Fitting a nanobody to a serum response factor homolog

A protein surface that mixes oily side chains with charged and polar ones sets a binder two tasks at once. It has to cover the oily parts closely enough to exclude water, without leaving the polar groups buried and unpartnered. The helices and loops at this site on a serum response factor homolog, from the Meloidogyne incognita group, offer just such a mixture.

The target sequence, which may be one domain of the protein: GAGSSNCILLPNGKKTKGRVKIKMEYIGNKLRRYTTFSKRKTGIMKKANELSTLTGTQVLLLVASETGHVYAFATSKLKPMILSEPGKQLIQNCLNATEVFPLFPF

The starting binder, a 118-residue nanobody: QVQLQESGGGLVQAGGSLRLSCAASAATSSILVVGWYRQAPGKERAAAAAALGNVLIYAADSVKGRFTISRDNAKNTVYLQMNSLKPEDTAVYYCAAFFLTEDGRFYWGQGTQVTVSS

Predicted starting complex, target first:
């Protein structure tokens, strides 16, 4: 069948349906950062649910936005970590503390 | 169902060190989170330090850099190491731990008194 023999040029710097690699660095633009946060948070939450459902594993996932709002996914044995008063208090204490430790102590 | 019992409190001079123990009636290898809380005279009980697994994840600004948490699973015991103690560290200290069990709850110890003299 007849078809275009030339590629379609897409604007540089835009995400497309093609193979565009995302730079792994802090996103300076606030709107783009919030949009990326929302999409990535939704994706990781879905994966956590799939992992726990498919394999019967216990999962606790906490995501704190830059404004301090906390989103959580927790399976049954781990729900009390976020629903009990000591657990909620600990999460709040951690989020309110000045930085004391590296988040990834390897 | 789980029993926690603190020990090791006492009187210590400012600048000194003290190690508190929290003995558990259940396997400490199953502790997800352990916290050390303290209640100073006339104040409400507040978290001083907490660890997720073996990693310190919280310390109050007043104890930052001076308190660390460890455990010995062979003895089913959790420790709070307190260094460079100050009179304002005077309080009753409680351990609280979340065990990965069907009930899924925090358990509390009975408390041990620490008094830091100037």

Residues are numbered sequentially along each chain, with no antibody numbering scheme. All structures and binding changes here are computational predictions, and none is measured. Each design is made from, and compared with, the best one so far, called the baseline.

In the starting model, the binder's L32 and V33 in CDR1 and F98 and F106 in CDR3 gather around target M81. CDR2 reaches across to target L90, N93, C94, A97 and F101, while framework residues D61 and K64 hydrogen-bond to target T98.

Introduced into the baseline, L32→D/L100→G produces a predicted loss in binding. Binder L32 rests against target M81, and L100 in CDR3 grazes target L78. With a carboxylate at one position and no side chain at the other, the model cannot place the binder reliably. Both replacements remove nonpolar surface, and this design cannot apportion the loss.

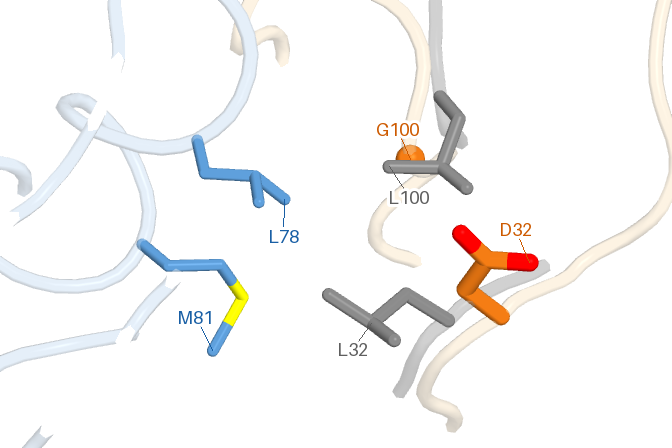
L32→D/L100→G overlaid on the earlier pose near target L78 and M81, with old side chains in gray, new ones in orange and target residues in blue. In every panel, a dashed line is a polar contact in that particular model; the text counts only contacts that most of the models share.

With D103→K, predicted binding comes out about equal to the baseline. Neither side chain at this CDR3 position keeps a steady contact with the target, which may be why reversing the charge matters so little. The baseline keeps D103.

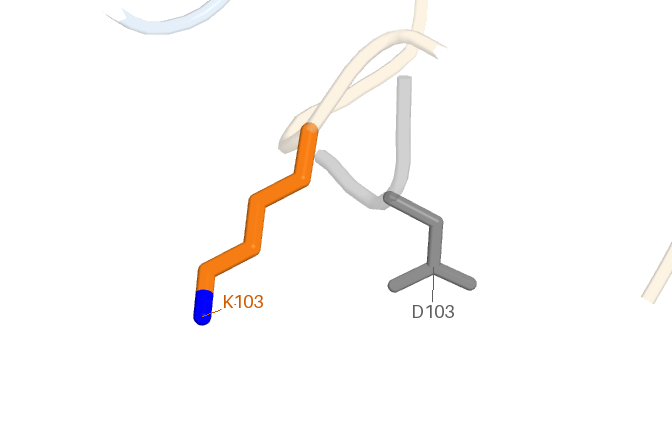
D103→K, with no target residue close enough to draw.

Relative to the baseline, T101→W is predicted to bind worse. The binder's T101, in CDR3, only brushes target K77, and the tryptophan version has no dependable docked position. The bulky ring may disturb the loop, though so faint a contact explains little.

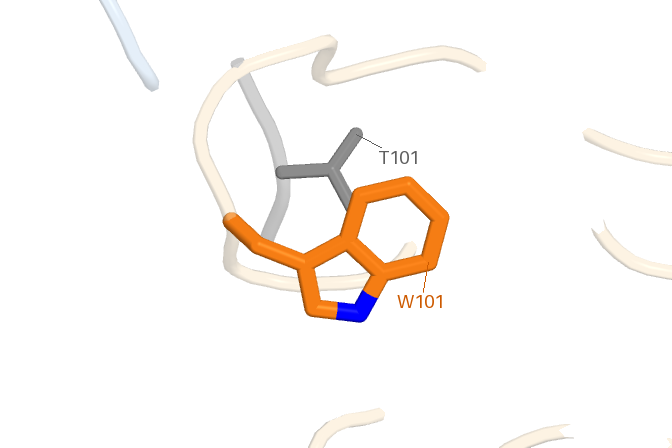
T101→W, with no target residue near enough to show.

The pair A50→H/F98→R produces a loss in modelled binding. Binder A50 in CDR2 touches target L90, and F98 lies against target P80 and M81. After the change, the binding geometry is uncertain. Both replacements bring polar groups to nonpolar partners, so either could be responsible.

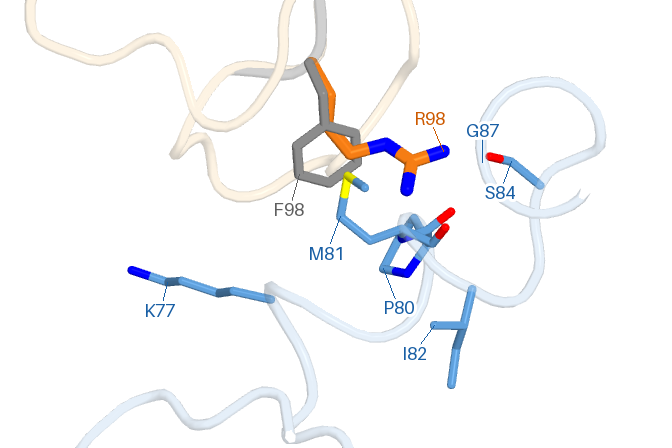
F98→R overlaid on the earlier pose, with target K77, P80, M81, I82, S84 and G87.

With Y58→S/F98→L, binding is predicted to be weaker than for the baseline. The binder's Y58 spreads over target N93, C94 and A97, while F98 covers P80 and M81. Without these rings, the model finds no convincing arrangement. Smaller side chains plausibly leave gaps, but their separate costs are unknown.

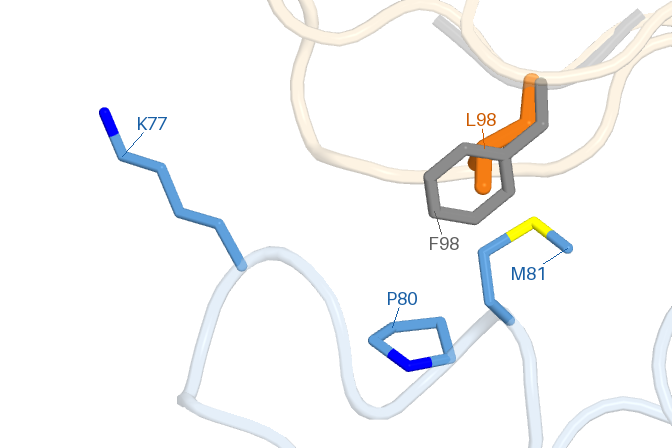
F98→L overlaid on the earlier pose beside target K77, P80 and M81.

On its own, L32→D is expected to bind worse than the baseline. The leucine's contact with target M81 gives way to an unresolved pose, so this replacement is enough to do harm without L100→G. The likely reason is that aspartate must shed water to approach methionine and gets no charge partner in return.

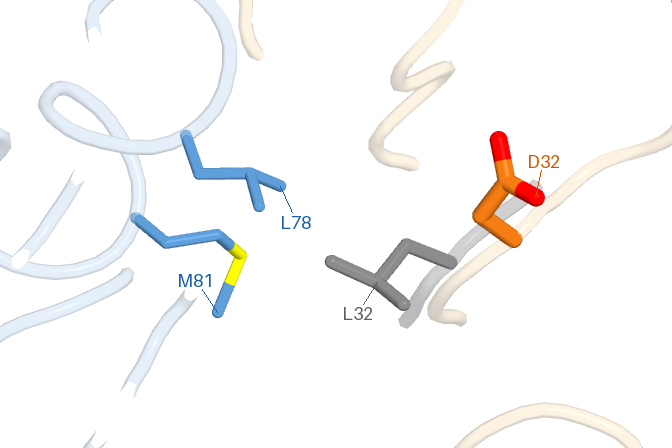
L32→D overlaid on the earlier pose near target L78 and M81.

Introduced into the baseline, A50→W produces a large predicted gain in binding. Like the alanine, the tryptophan meets target L90, but it offers a broad ring in place of a methyl group. Binder V33 now reaches L90 too, and K64 forms a salt bridge with target E99. The ring seems to fill spare room and help seat the whole binder. This design becomes the baseline.

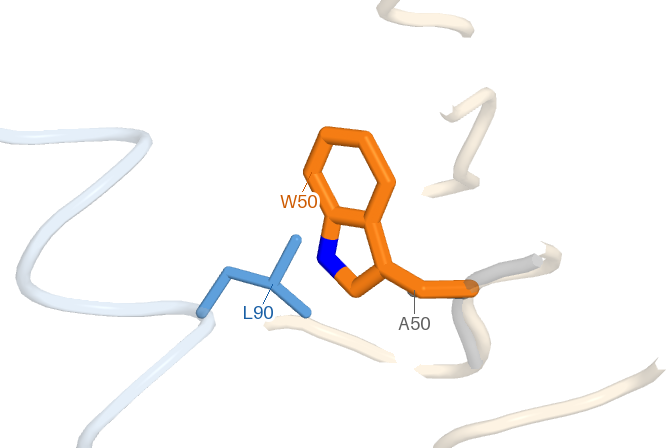
A50→W next to target L90.

With F106→H, computed binding comes out far weaker. The binder's F106 sits against target M81, P86 and G87, and with histidine there the complex is no longer predicted with confidence. A smaller, more polar ring is presumably a poor cover for this largely nonpolar patch.

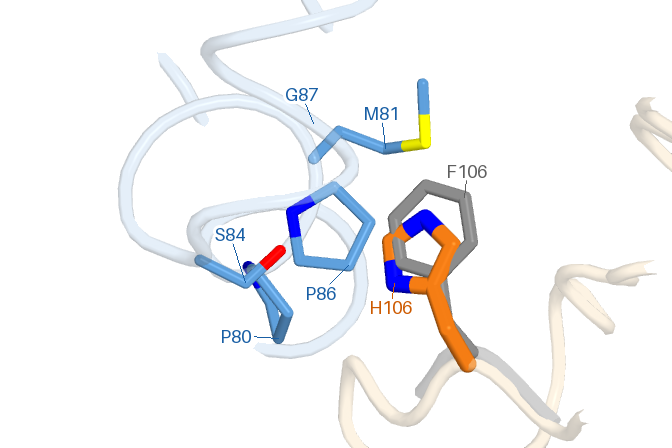
F106→H overlaid on the earlier pose, with target P80, M81, S84, P86 and G87.

Relative to the baseline, I57→T is predicted to bind far worse. Binder I57 in CDR2 has only glancing contact with target L90, C94 and F101, yet threonine leaves the docking uncertain. Those contacts hardly account for so large a loss. Isoleucine may help shape CDR2 or shelter the nonpolar surface nearby.

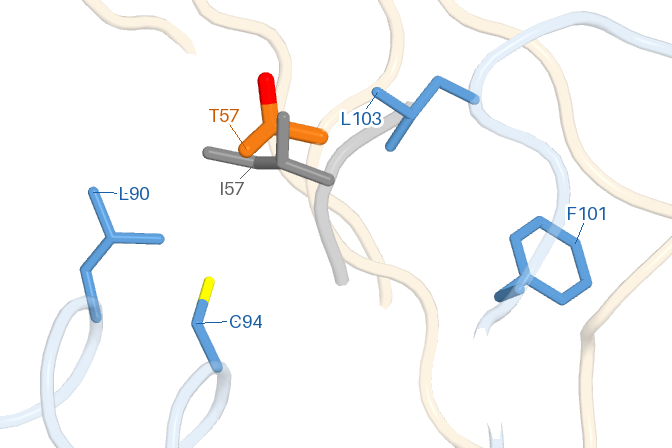
I57→T among target L90, C94, F101 and L103.

Placed in the baseline, G104→P produces a gain in predicted binding. The glycine in CDR3 skims target K77 and P80, whereas proline settles against K77. Binder E102 gains a salt bridge to that lysine, and in CDR2, L52 meets the target's F106 and I57 closes on target L90. Proline restricts the backbone and may hold CDR3 in a useful shape. It joins W50 in the new baseline.

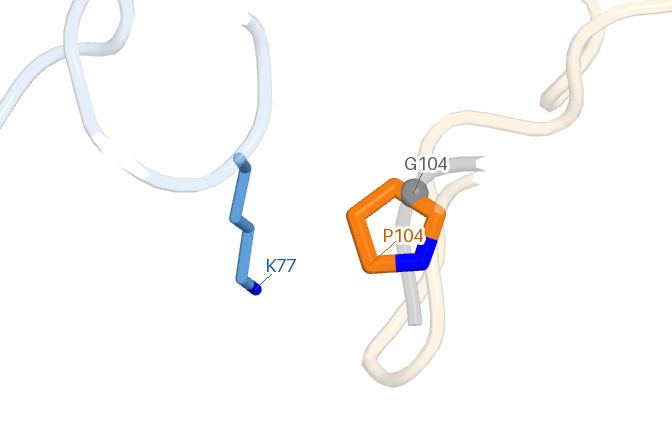
G104→P beside target K77.

With the binder's F106→L, modelled binding is far weaker than for the baseline. The phenylalanine's contacts with target M81, P86 and G87 again give way to an unreliable pose. Leucine is hydrophobic and histidine is aromatic, yet neither substitutes, which suggests that the position needs a large, flat, mostly nonpolar face.

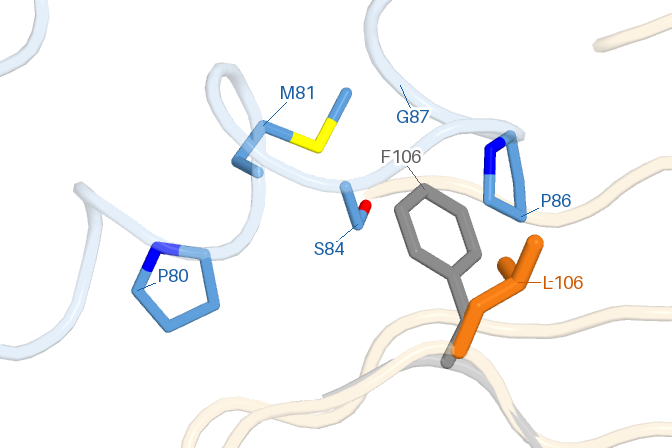
F106→L overlaid on the earlier pose, with target P80, M81, S84, P86 and G87.

Compared with the baseline, F99→W is expected to bind worse. Neither ring at this CDR3 position holds a lasting contact with the target, but the salt bridge from binder E102 to target K77 disappears. The effect looks indirect, perhaps a shift in the loop to accommodate the larger ring.

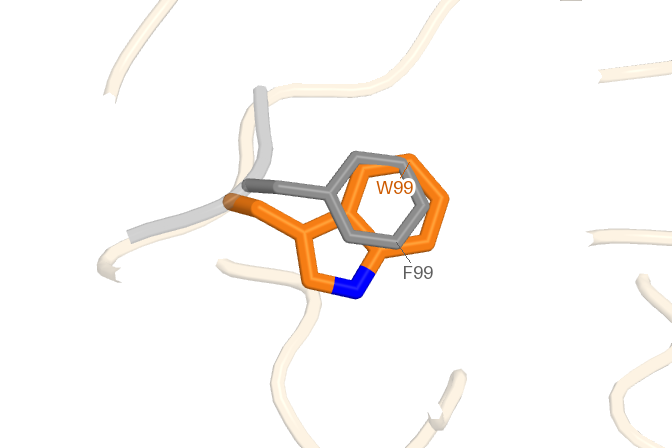
F99→W, with no target residue within drawing range.

Introduced together, V33→F/P104→G produces a large loss in computed binding. Binder V33 touches both M81 and L90 of the target, P104 leans on target K77, and the new design has no trustworthy pose. Glycine at 104 allows a defined complex in the earlier A50→W design, which differs from this one only at position 33. That points to phenylalanine, probably too bulky for the valine's space.

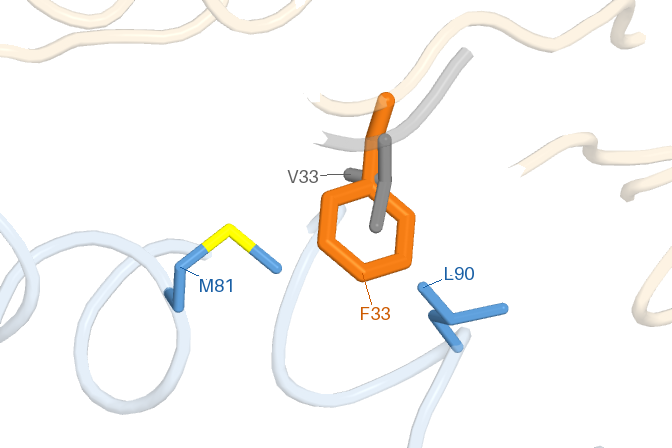
V33→F with target M81 and L90.

With L52→I, binding is expected to be about equal to the baseline. Both side chains contact the target's F106, so this part of CDR2 appears indifferent to where the chain branches. The baseline retains leucine.

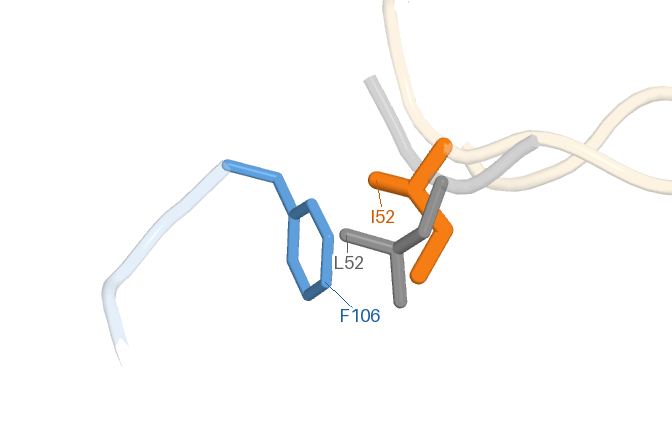
L52→I beside the target's F106.

Relative to the baseline, P104→N is predicted to bind worse. Asparagine still lies against target K77, but binder L100 loses its hold on target K77 and L78, and L52 moves from the target's F106 to its F104. Since the local contact survives, proline's value seems to lie in positioning its neighbors.

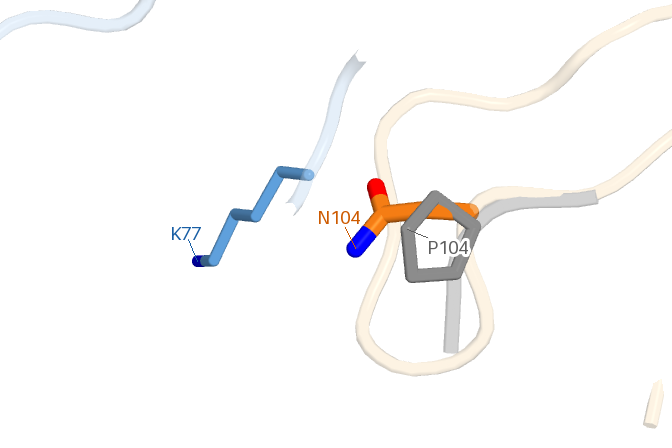
P104→N next to target K77.

Brought into the baseline, P104→Q produces a large predicted loss in binding. Glutamine also keeps the contact with target K77, while binder L100 lets go of that lysine and L52 leaves the target's F106. Binder K64 gives up its hydrogen bond to target T98 and touches target F101. This fits a structural role for proline, though the contacts do not show why glutamine costs more than asparagine.

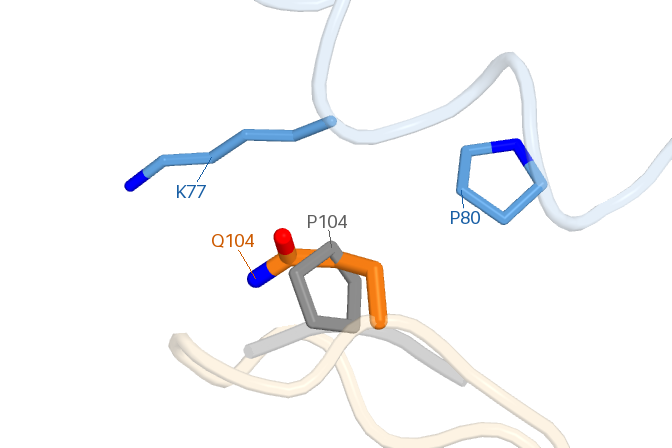
P104→Q with target K77 and P80.

With A59→R/F106→W, predicted binding comes out stronger than for the baseline. Binder A59 in CDR2 only grazes target F101 by this stage, whereas arginine forms a salt bridge with target E99. W106 keeps the phenylalanine's contacts with target M81, P86 and G87 and adds hydrogen bonds to S84 and the M81 backbone.

The rest of the interface adjusts as well. Binder W50 gains contact with target P86 and a hydrogen bond to N93, and V55 reaches target F104, while I57 eases off target L90 and K64 loses its bond to T98. Both replacements look chemically well matched, but neither is tested alone, so the gain belongs to the pair. Both enter the baseline.

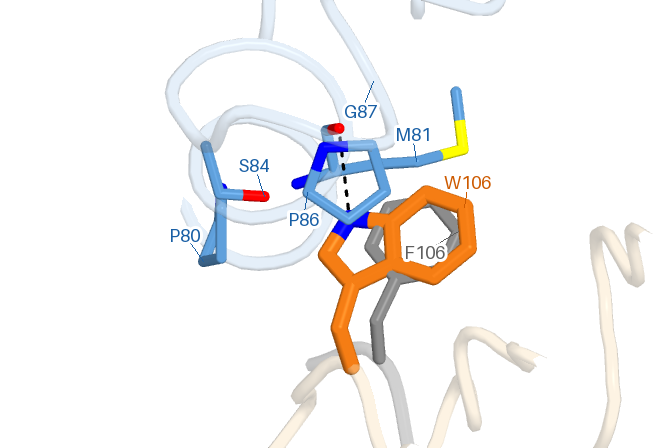
The binder's F106→W with target P80, M81, S84, P86 and G87.

Against this baseline, F99→W/P104→G is predicted to bind worse. Binder position 99 still makes no steady contact, and glycine only skims target K77 and P80 where proline sits against K77. Binder L100 picks up target Q58, but the E102 salt bridge to K77 is lost. Earlier designs with either W99 or G104 also lack that bridge, so either could be the cause.

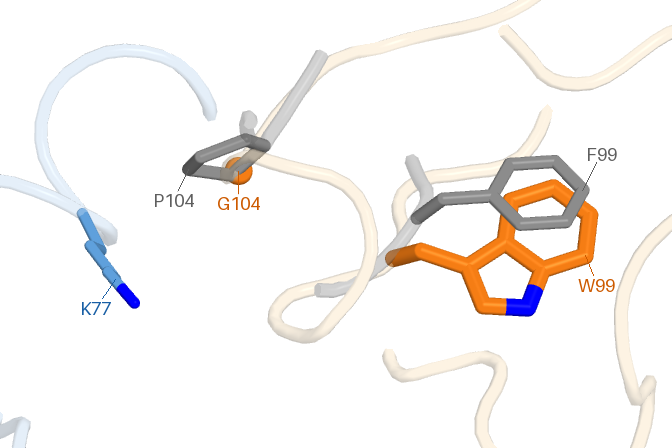
P104→G and F99→W, with target K77.

Introduced into the baseline, Y58→H/P104→M produces a large loss in predicted binding. Histidine keeps only N93 of the tyrosine's target partners, dropping C94 and A97. Methionine touches target K77 and L78, but binder L100 loses K77, W50 loses its hydrogen bond to N93, and V55 leaves target F104. A smaller ring and a looser CDR3 may both contribute.

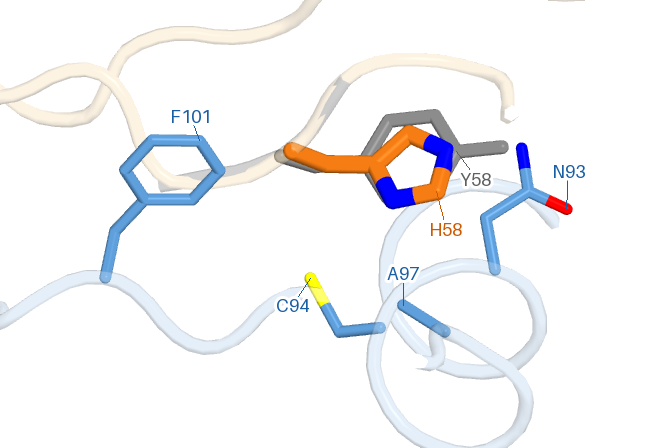
Y58→H with target N93, C94, A97 and F101.

The best design overall carries A50→W/A59→R/G104→P/F106→W. It is predicted to bind far better than the starting nanobody, with a confidently modelled interface.

Its sequence: QVQLQESGGGLVQAGGSLRLSCAASAATSSILVVGWYRQAPGKERAAAAWALGNVLIYRADSVKGRFTISRDNAKNTVYLQMNSLKPEDTAVYYCAAFFLTEDPRWYWGQGTQVTVSS

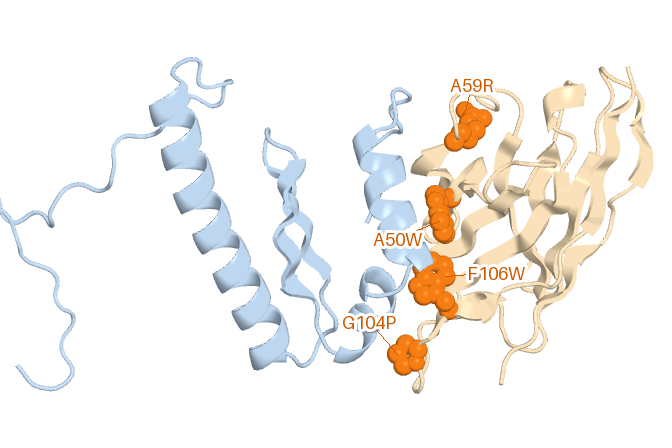
The whole final complex, with the target in pale blue, the binder in pale orange and side chains that differ from the start as orange spheres.

For this target, the predictions favor close nonpolar cover around its M81, P86 and L90. On the binder, that means tryptophan at 50, the clearest single gain, along with leucine at 32, a compact valine at 33 and isoleucine at 57. Position 106 favors a large aromatic ring, either phenylalanine or, as modelled alongside R59, tryptophan. Binder F98 and Y58 also cover target surface and seem worth keeping, although they are only ever replaced as part of a pair.

Around that core, the favored design pairs binder R59 with target E99 and binder E102 with target K77. Proline is preferred at binder position 104, apparently because it keeps E102 and L100 presented to the target. Binder positions 52 and 103 tolerate the replacements tried, without benefit.

The predictions argue against a negative charge at binder position 32, threonine at 57, smaller side chains at 106 and more flexible residues at 104. They also disfavor added bulk at 33, 99 and 101. A large ring appears to pay off where there is nonpolar target surface to meet it and room for it to fit.